Designing a nanobody against a DNA-binding phage protein

The nanobody covers a helical stretch of its target, a DNA-binding phage protein. Toward one end of this surface lies a nonpolar patch of phenylalanine, methionine and isoleucine, while the rest is largely polar and charged.

Target sequence: MTLPDNYRRVLELIPTGSERPITNREIQRITGLSERAIREIVQRLTVSYKIPIGNVRGHNPGYYFPTNDAERFQGMIELDKQVTEEQKRLEVIKYGNLNEQDKYLKGGLV

Starting binder sequence: EVQLVESGGGQVETGGSLRLSCQASGSVDEILRDAWFRQRPGKEREFVATIRPKDGSTTYGSSVKGRFTISRDNAKSTVYLQMNSLKPEDTAVYYCYATTLDSKSWGQGTQVTVSS

Modelled complex:
């Protein structure tokens, strides 16, 4: 199976294990790809090519390949947050009161 | 905040079974994920199993897959760990763990001892 060149360039930079992950910024510096392009590539590597890629946030952030059950779980809890925020957005679009913005656009003038 | 209290630990012979419970209280509607971890003597805490309350999906550590089952009673905010075919290597303090958007909570632990 052949990966697109930019996918391979990003994939080759991701380290094994969560001890020293690689940041999006470091990948940008090496590849010249934009932050958004790198996020899209990692998403497609995971969803389309079925490659587990964890993403640690906070103190020692970045992408890594999980090597054990604990490192898999670490990647899962970070993703839980993103999934929850998108589900909240969906609920508002689905059930929110139409014209709710008027409270702020009109109330802000009062 | 979420508070977690484990129960159901004890002593059992090799090949036996135990069922652990974890009762959550406080901001229980905000729980995104529940999990069990264990700490064997002299070792770091290790992942055992996890369940997502929203859809019931489960994931197991490789050393317990096929022998342990995690489940959740959402109405009671209680998480269970059914442990079958227990081995001496399963001897550990078992900890309940839960996450919300902005917090991580651990229980106090319950001891499981599997004798030969």
């Amino acid at each position: 199976m052949t990966l697109p060149d930019n996918y391979r360039r990003v994939l080759e930079l991701i380290p094994t294990g969560s001890e020293r992950p690689i940041t999006n910024r470091e990948i940008q510096r090496i590849t010249g790809l934009s932050e958004r392009a790198i996020r899209e590539i990692v998403q497609r590597l995971t969803v389309s090519y079925k490659i587990p890629i964890g993403n640690v946030r906070g103190h020692n952030p970045g992408y890594y390949f999980p090597t054990n059950d604990a490192e898999r779980f670490q990647g899962m809890i970070e993703l839980d947050k993103q999934v929850t925020e998108e589900q909240k957005r969906l609920e508002v679009i689905k059930y929110g009161n139409l014209n709710e913005q008027d409270k702020y656009l009109k109330g802000g003038l009062v | 905040e979420v508070q977690l209290v484990e129960s159901g630990g004890g002593q059992v012979e090799t090949g036996g079974s135990l069922r652990l419970s974890c009762q959550a209280s406080g901001s229980v509607d905000e729980i995104l994920r529940d999990a069990w971890f264990r700490q064997r003597p002299g070792k770091e805490r290790e992942f055992v199993a996890t369940i997502r309350p929203k859809d019931g999906s489960t994931t197991y550590g490789s050393s317990v897959k096929g022998r342990f089952t995690i489940s959740r009673d959402n109405a009671k905010s209680t998480v269970y760990l059914q442990m079958n075919s227990l081995k001496p290597e399963d001897t550990a303090v078992y900890y309940c763990y839960a996450t919300t958007l902005d917090s991580k909570s651990w229980g106090q632990g319950t001891q499981v001892t599997v004798s030969s």

All structures and outcomes here are computed predictions, untested by experiment. Residues are numbered sequentially along each chain, without an antibody numbering scheme.

At the start, binder residues R33 and A35 (CDR1), F37 and F47 (framework), T50 (CDR2) and Y97 (CDR3) surround target F73. Binder R33 also forms a salt bridge with target D80, and binder F47 and S62 meet target D69. Farther along, binder L32 touches target T84, binder L101 lies against target K81 and T84, and binder K54 hydrogen-bonds to target Q87. Each round makes one or two swaps in the parent sequence, meaning the best binder so far, and is judged against it.

1. Would R33L, in CDR1, help or hurt the interaction with the target? Prediction: It hurts badly, and the parent sequence stays. Binder R33 rests against target F73 and pairs its positive charge with target D80. With leucine, the binder cannot be placed reliably, so there are no new contacts to inspect. Leucine is shorter and uncharged, making the loss of the salt bridge a likely part of the cost.

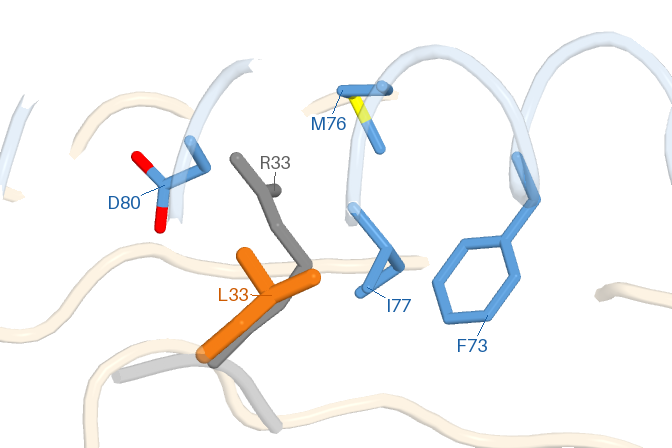
R33L, with the old side chain in gray, the new one in orange and target F73, M76, I77 and D80 in blue. In every panel, a dashed line is a polar contact in that particular model; the text goes by what most predictions agree on, which may be fewer bonds.

2. What consequence does T99I, in CDR3, have for binding? Prediction: Binding becomes weaker, and the swap is dropped. Binder T99 only grazes target I77. Isoleucine replaces its hydroxyl with a larger nonpolar group, which might seem to suit that neighbor, yet the variant has no dependable modelled position on the target. The contacts do not explain this loss.

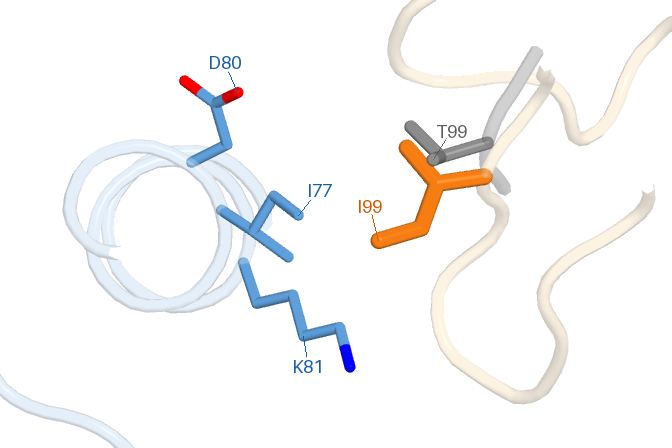
T99I beside target I77, D80 and K81.

3. Does the variant with L32I in CDR1 and L101Q in CDR3 retain less affinity than the parent sequence? Prediction: No, it holds more, and both swaps are carried forward. Binder L32 touches target T84, whereas I32 also reaches target D80 and K81. Binder L101 lies against target K81 and T84; Q101 leaves T84 but hydrogen-bonds with K81, including its backbone, and with target E85. Elsewhere, binder R33 gains contact with target M76, and binder R52 hydrogen-bonds to target T84. An amide plausibly suits this polar surface better than leucine does, but neither swap can be credited alone.

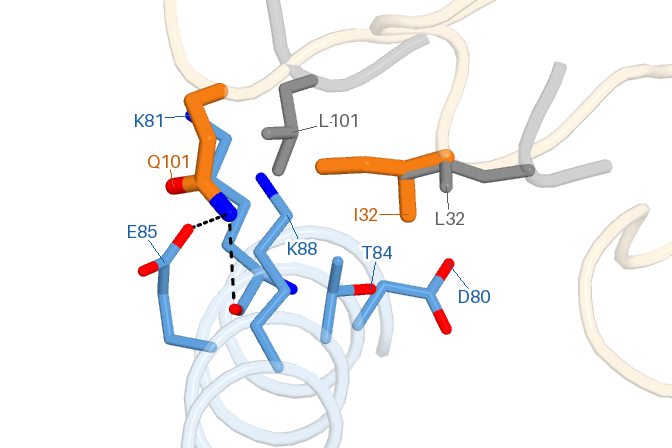
L32I and L101Q with target D80, K81, T84, E85 and K88.

4. Would K54R, in CDR2, help or hurt the interaction? Prediction: It helps, and R54 joins the parent sequence. Like the lysine, binder R54 leans on target Q87, but it adds a salt bridge with target E91. Binder R52 also gains a salt bridge, with target D80. Arginine's longer reach and broad charged tip probably allow the pairing with E91, and the gains appear to outweigh a close approach to the like charge of target K88.

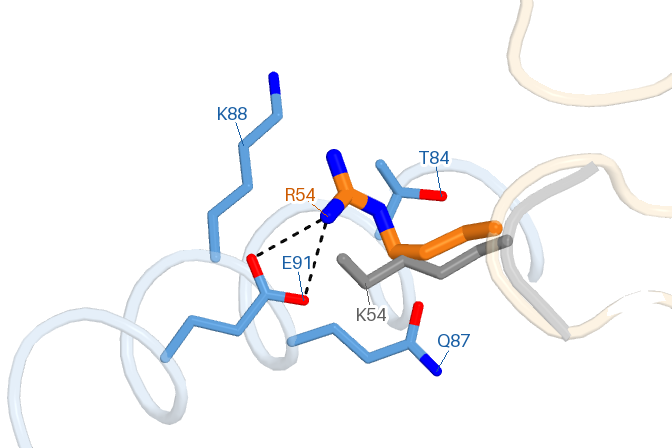
K54R near target T84, Q87, K88 and E91.

5. What does T99Y, in CDR3, do to binding? Prediction: Binding becomes stronger, and the swap is kept. Binder T99 has no lasting contact with the target, while Y99 lies against target F73, I77, D80 and K81 and hydrogen-bonds to D80. Binder I32 and R33 give up their packing against D80, though the R33 salt bridge remains. Tyrosine seems to suit this boundary between surfaces, offering a ring to the nonpolar patch and a hydroxyl to the acid beside it.

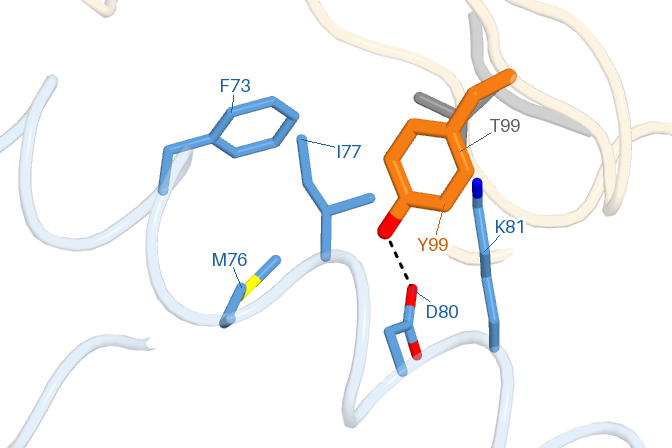
T99Y among target F73, M76, I77, D80 and K81.

6. Does the R33Y variant retain less affinity than the parent sequence? Prediction: Yes, far less, so R33 stays. This CDR1 arginine now touches target F73 and M76 while pairing with target D80. The tyrosine variant yields no trustworthy arrangement of the complex. Together with the leucine result, this suggests that neutral bulk, whether aromatic or aliphatic, cannot replace a positive charge here.

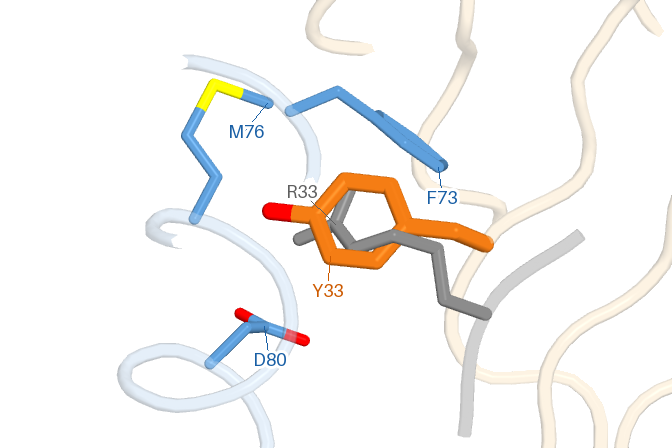
R33Y beside target F73, M76 and D80.

7. Would R33K help or hurt the interaction? Prediction: It hurts, and the parent sequence is unchanged. Binder K33 keeps the salt bridge with target D80 and sits against that residue, but lacks arginine's contacts with target F73 and M76. The penalty is smaller than for the neutral swaps. Charge therefore seems to do much of the work, with arginine's flat end adding useful contact with the nonpolar patch.

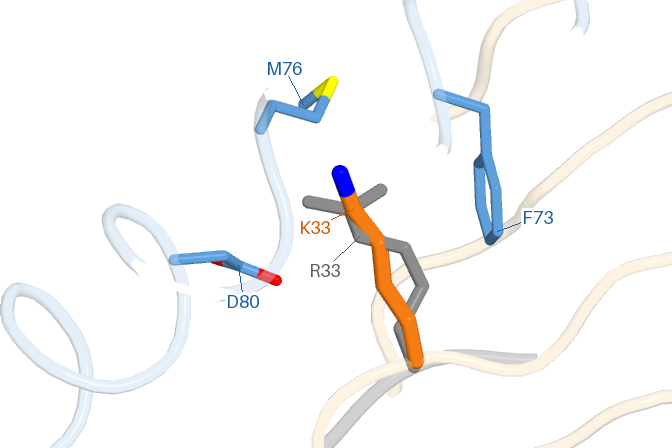
R33K with target F73, M76 and D80.

8. What consequence does I32F, in CDR1, have for binding? Prediction: Binding becomes much weaker, and I32 is retained. Binder F32 keeps isoleucine's contacts with target K81 and T84 and adds target D80. However, binder Y99 loses both its hydrogen bond and its packing with D80, and binder Y97 parts from target F73. The larger ring may crowd CDR3 out of position, so that a local gain costs more elsewhere.

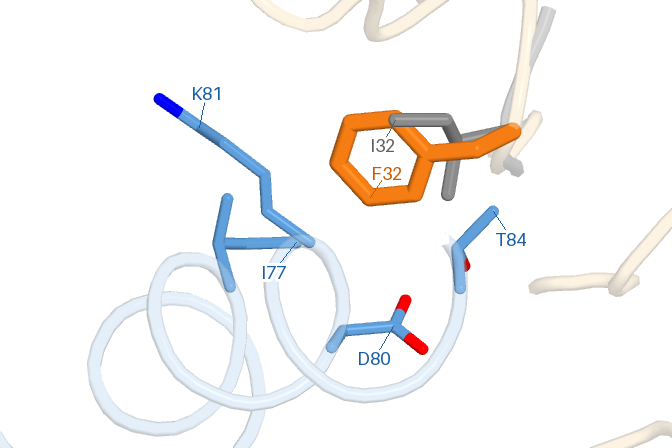
I32F near target I77, D80, K81 and T84.

9. Does the variant with R54S in CDR2 and Y99K in CDR3 retain less affinity than the parent sequence? Prediction: Yes, much less, and neither swap is kept. Binder R54 touches target Q87 and K88 and pairs with target E91, while binder Y99 spans target F73, I77, D80 and K81. The variant's placement is too uncertain to read contacts from. Serine cannot form a salt bridge and lysine lacks a ring, so either swap or both could be responsible.

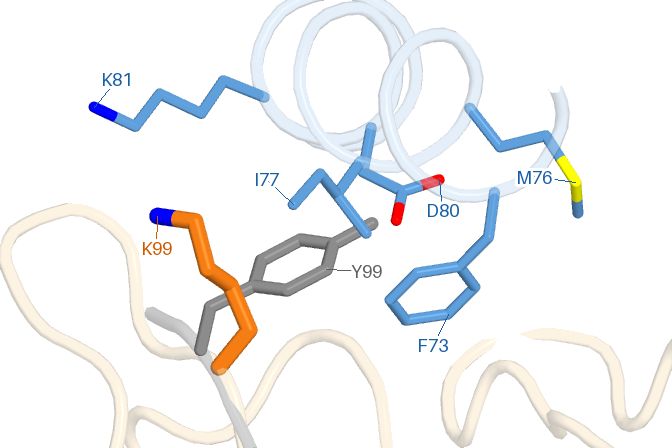
Y99K with target F73, M76, I77, D80 and K81.

10. Would R52Y, in CDR2, help or hurt the interaction? Prediction: It hurts, so R52 remains. Binder Y52 preserves arginine's hydrogen bonds to target T84 and Q87 but cannot make its salt bridge with target D80. Binder R54 also loses contact with Q87 and moves away from the like charge of target K88. Since the hydrogen bonds survive, the missing charge pair is a likely cause, perhaps along with the shift of R54.

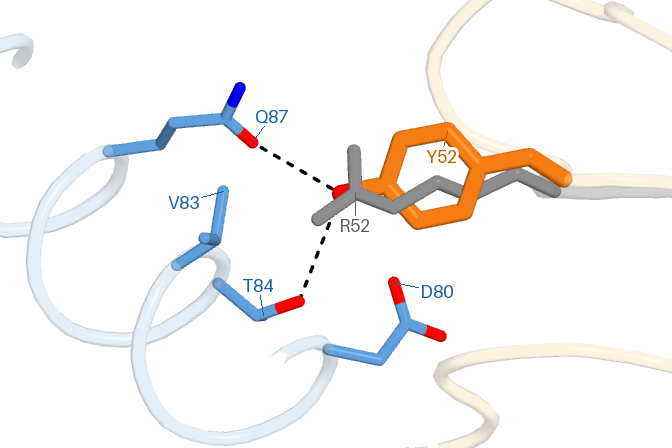
R52Y beside target D80, V83, T84 and Q87.

11. How does T50W, in CDR2, affect binding? Prediction: Binding becomes weaker, and the swap is set aside. Binder T50 touches target F73, and W50 extends to target M76 as well. Binder R33 trades packing against F73 for packing against target D80, binder R54 leaves target Q87, and binder E30 gains a salt bridge with target K88. These mixed changes give no clear explanation, though the bulky tryptophan may displace R33.

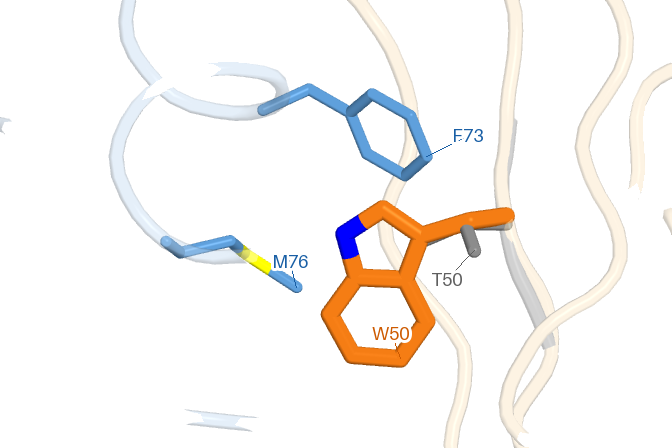
T50W next to target F73 and M76.

12. Does the Y97V variant retain less affinity than the parent sequence? Prediction: Yes, far less, and Y97 stays. This CDR3 tyrosine rests against target F73, whereas valine makes no persistent contact with the target. Nearby, binder Y99 loses its hydrogen bond to target D80 and its packing against target D80 and K81. Valine is probably too short to reach F73, and the missing ring may also have helped to position Y99.

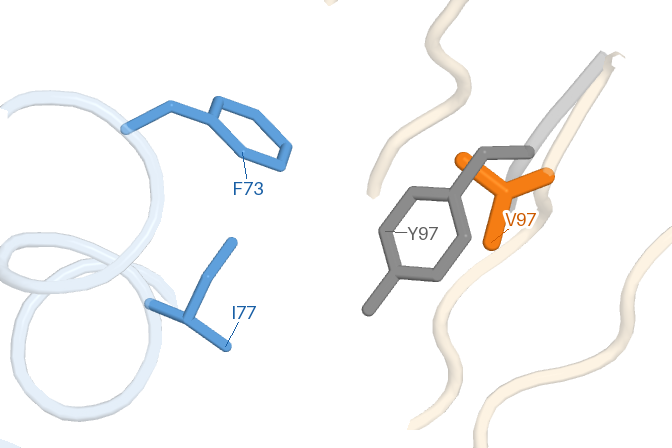
Y97V with target F73 and I77.

13. Would Y97R help or hurt the interaction? Prediction: It hurts greatly and is discarded. Despite its length, binder R97 does not replace the ring's contact with target F73 or settle against any other target residue. Binder Y99 again loses its hydrogen bond and packing with target D80, while binder R54 moves away from target K88. Length alone appears insufficient: a flexible, charged chain seems a poor substitute for an aromatic ring here.

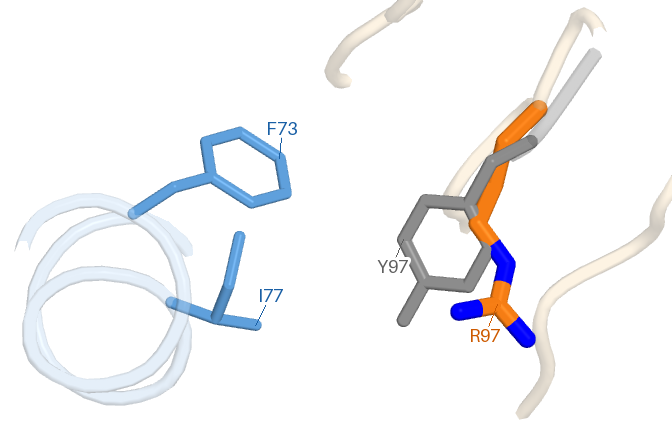
Y97R beside target F73 and I77.

14. What consequence does A35Y, in CDR1, have for binding? Prediction: Binding becomes much weaker, so A35 is kept. Both side chains touch target F73. With tyrosine, however, binder R33 loses F73, binder F47 loses target A70, and binder S62 loses its backbone hydrogen bond to target D69, although binder I32 gains contact with target D80. Alanine probably leaves room for F73 to nestle in, whereas a large ring may pry this end of the interface apart.

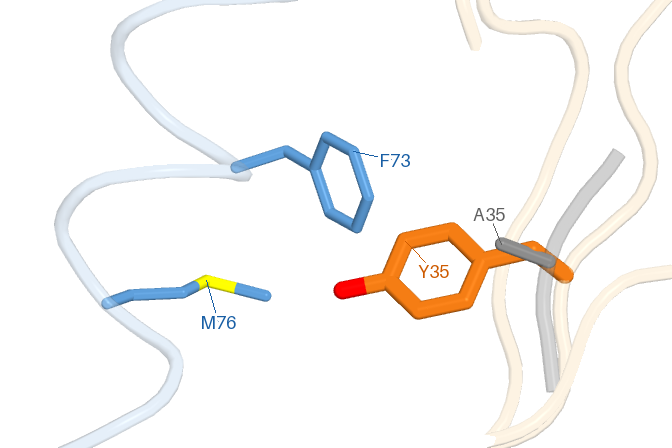
A35Y near target F73 and M76.

15. Does the Y99E variant retain less affinity than the parent sequence? Prediction: Yes, much less, and the parent sequence stands. In CDR3, binder E99 still touches target I77 and K81 and forms a salt bridge with K81. It lacks tyrosine's contacts with target F73 and D80, including the hydrogen bond. The new charge pair apparently cannot repay those losses, and placing an acid near D80 may add repulsion.

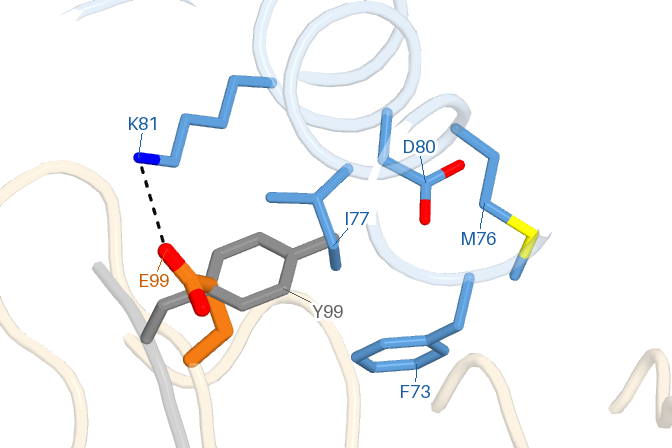
Y99E among target F73, M76, I77, D80 and K81.

16. Would Y97A and Q101W together, both in CDR3, help or hurt the interaction? Prediction: They hurt severely, and both are dropped. Binder A97 loses tyrosine's contact with target F73. Binder W101 stays against target K81 and E85 and keeps the hydrogen bond from its own backbone, but lacks glutamine's bonds to E85 and the K81 backbone. Binder Y99 loses its hold on target D80 and K81, while binder R33 gains packing against D80. The pattern resembles Y97V, but the two swaps' shares cannot be separated.

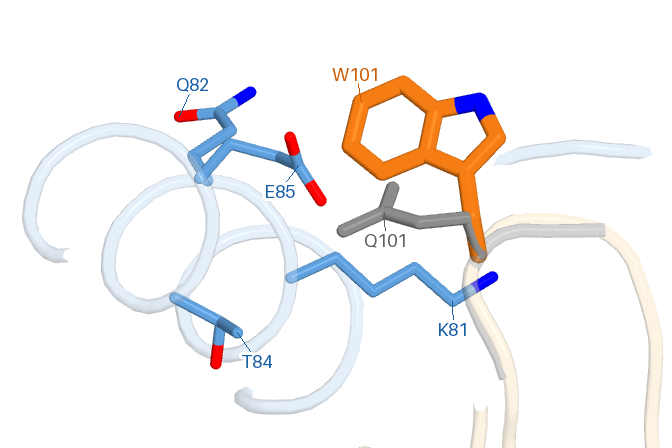
Q101W with target K81, Q82, T84 and E85.

17. What do R33A in CDR1 and Y97I in CDR3 together do to binding? Prediction: Binding becomes far weaker, and neither is carried forward. Binder A33 merely brushes target I77, giving up arginine's salt bridge with target D80 and contacts with target F73 and M76. Binder I97 loses F73 and finds no stable partner. Binder Y99 again parts from target D80 and K81, although binder I32 gains contact with D80. Earlier single swaps at these positions suggest that both changes could contribute.

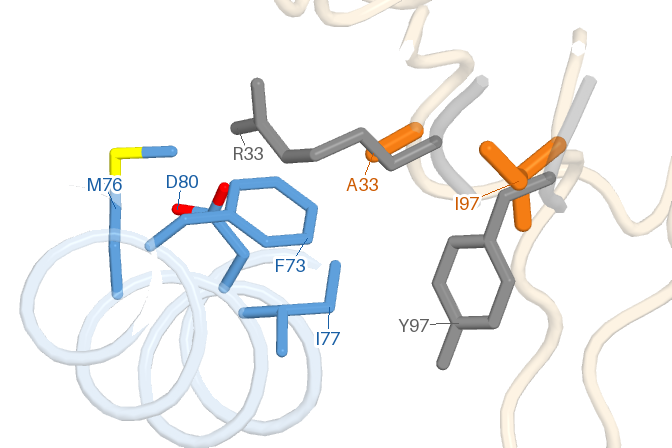
R33A and Y97I near target F73, M76, I77 and D80.

18. Does the Y97F variant retain less affinity than the parent sequence? Prediction: No, it retains about the same, and the parent sequence keeps Y97. Binder F97 meets target F73 as tyrosine does, and binder K104 gains contact with target I77. Removing only the hydroxyl has little effect, which suggests that the aromatic ring is what matters at this CDR3 position.

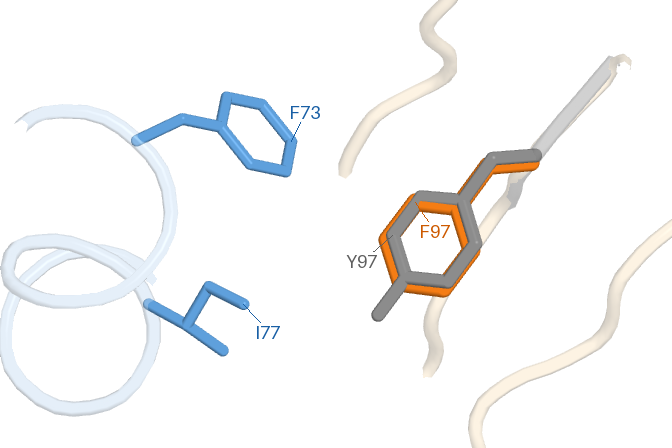
Y97F next to target F73 and I77.

The best design overall comes from round 5 and carries L32I, K54R, T99Y and L101Q. It is predicted to bind far better than the starting nanobody, and its interface is modelled with confidence.

Final binder sequence: EVQLVESGGGQVETGGSLRLSCQASGSVDEIIRDAWFRQRPGKEREFVATIRPRDGSTTYGSSVKGRFTISRDNAKSTVYLQMNSLKPEDTAVYYCYAYTQDSKSWGQGTQVTVSS

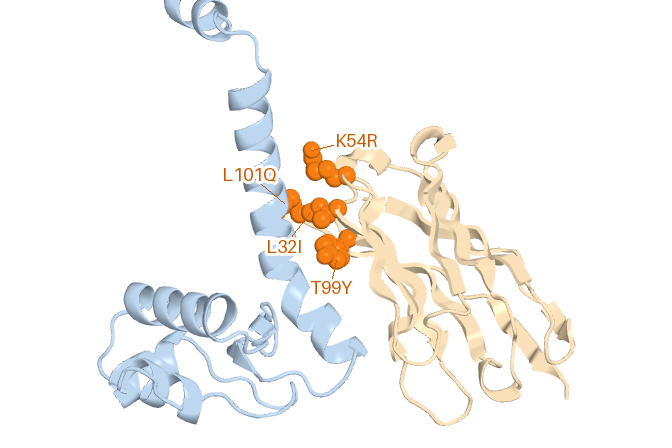
The whole final complex, with the target in pale blue, the binder in pale orange and side chains that differ from the start as orange spheres.

At the target's nonpolar patch, the predictions favor a close-fitting pocket around F73. On the binder, that means an aromatic ring at 97, either tyrosine or phenylalanine, and small residues at 35 and 50, alongside framework F37 and F47, which these rounds leave untested. Around target D80, they favor arginine at binder positions 33 and 52 for salt bridges, and tyrosine at 99 to reach both the patch and the acid.

Along the rest of the polar surface, the predictions favor arginine at binder position 54, facing target E91. They also favor binder I32 and Q101, supported as a pair, against target K81, T84 and E85.

The swaps predicted to be worth avoiding are those that remove the positive charge at binder positions 33 or 52, take the ring from 97 or 99, or put a large aromatic residue at 32, 35 or 50. Even lysine falls short of arginine at 33. In these models, an added contact tends to pay only when the binder's hold on target F73 and D80 is preserved.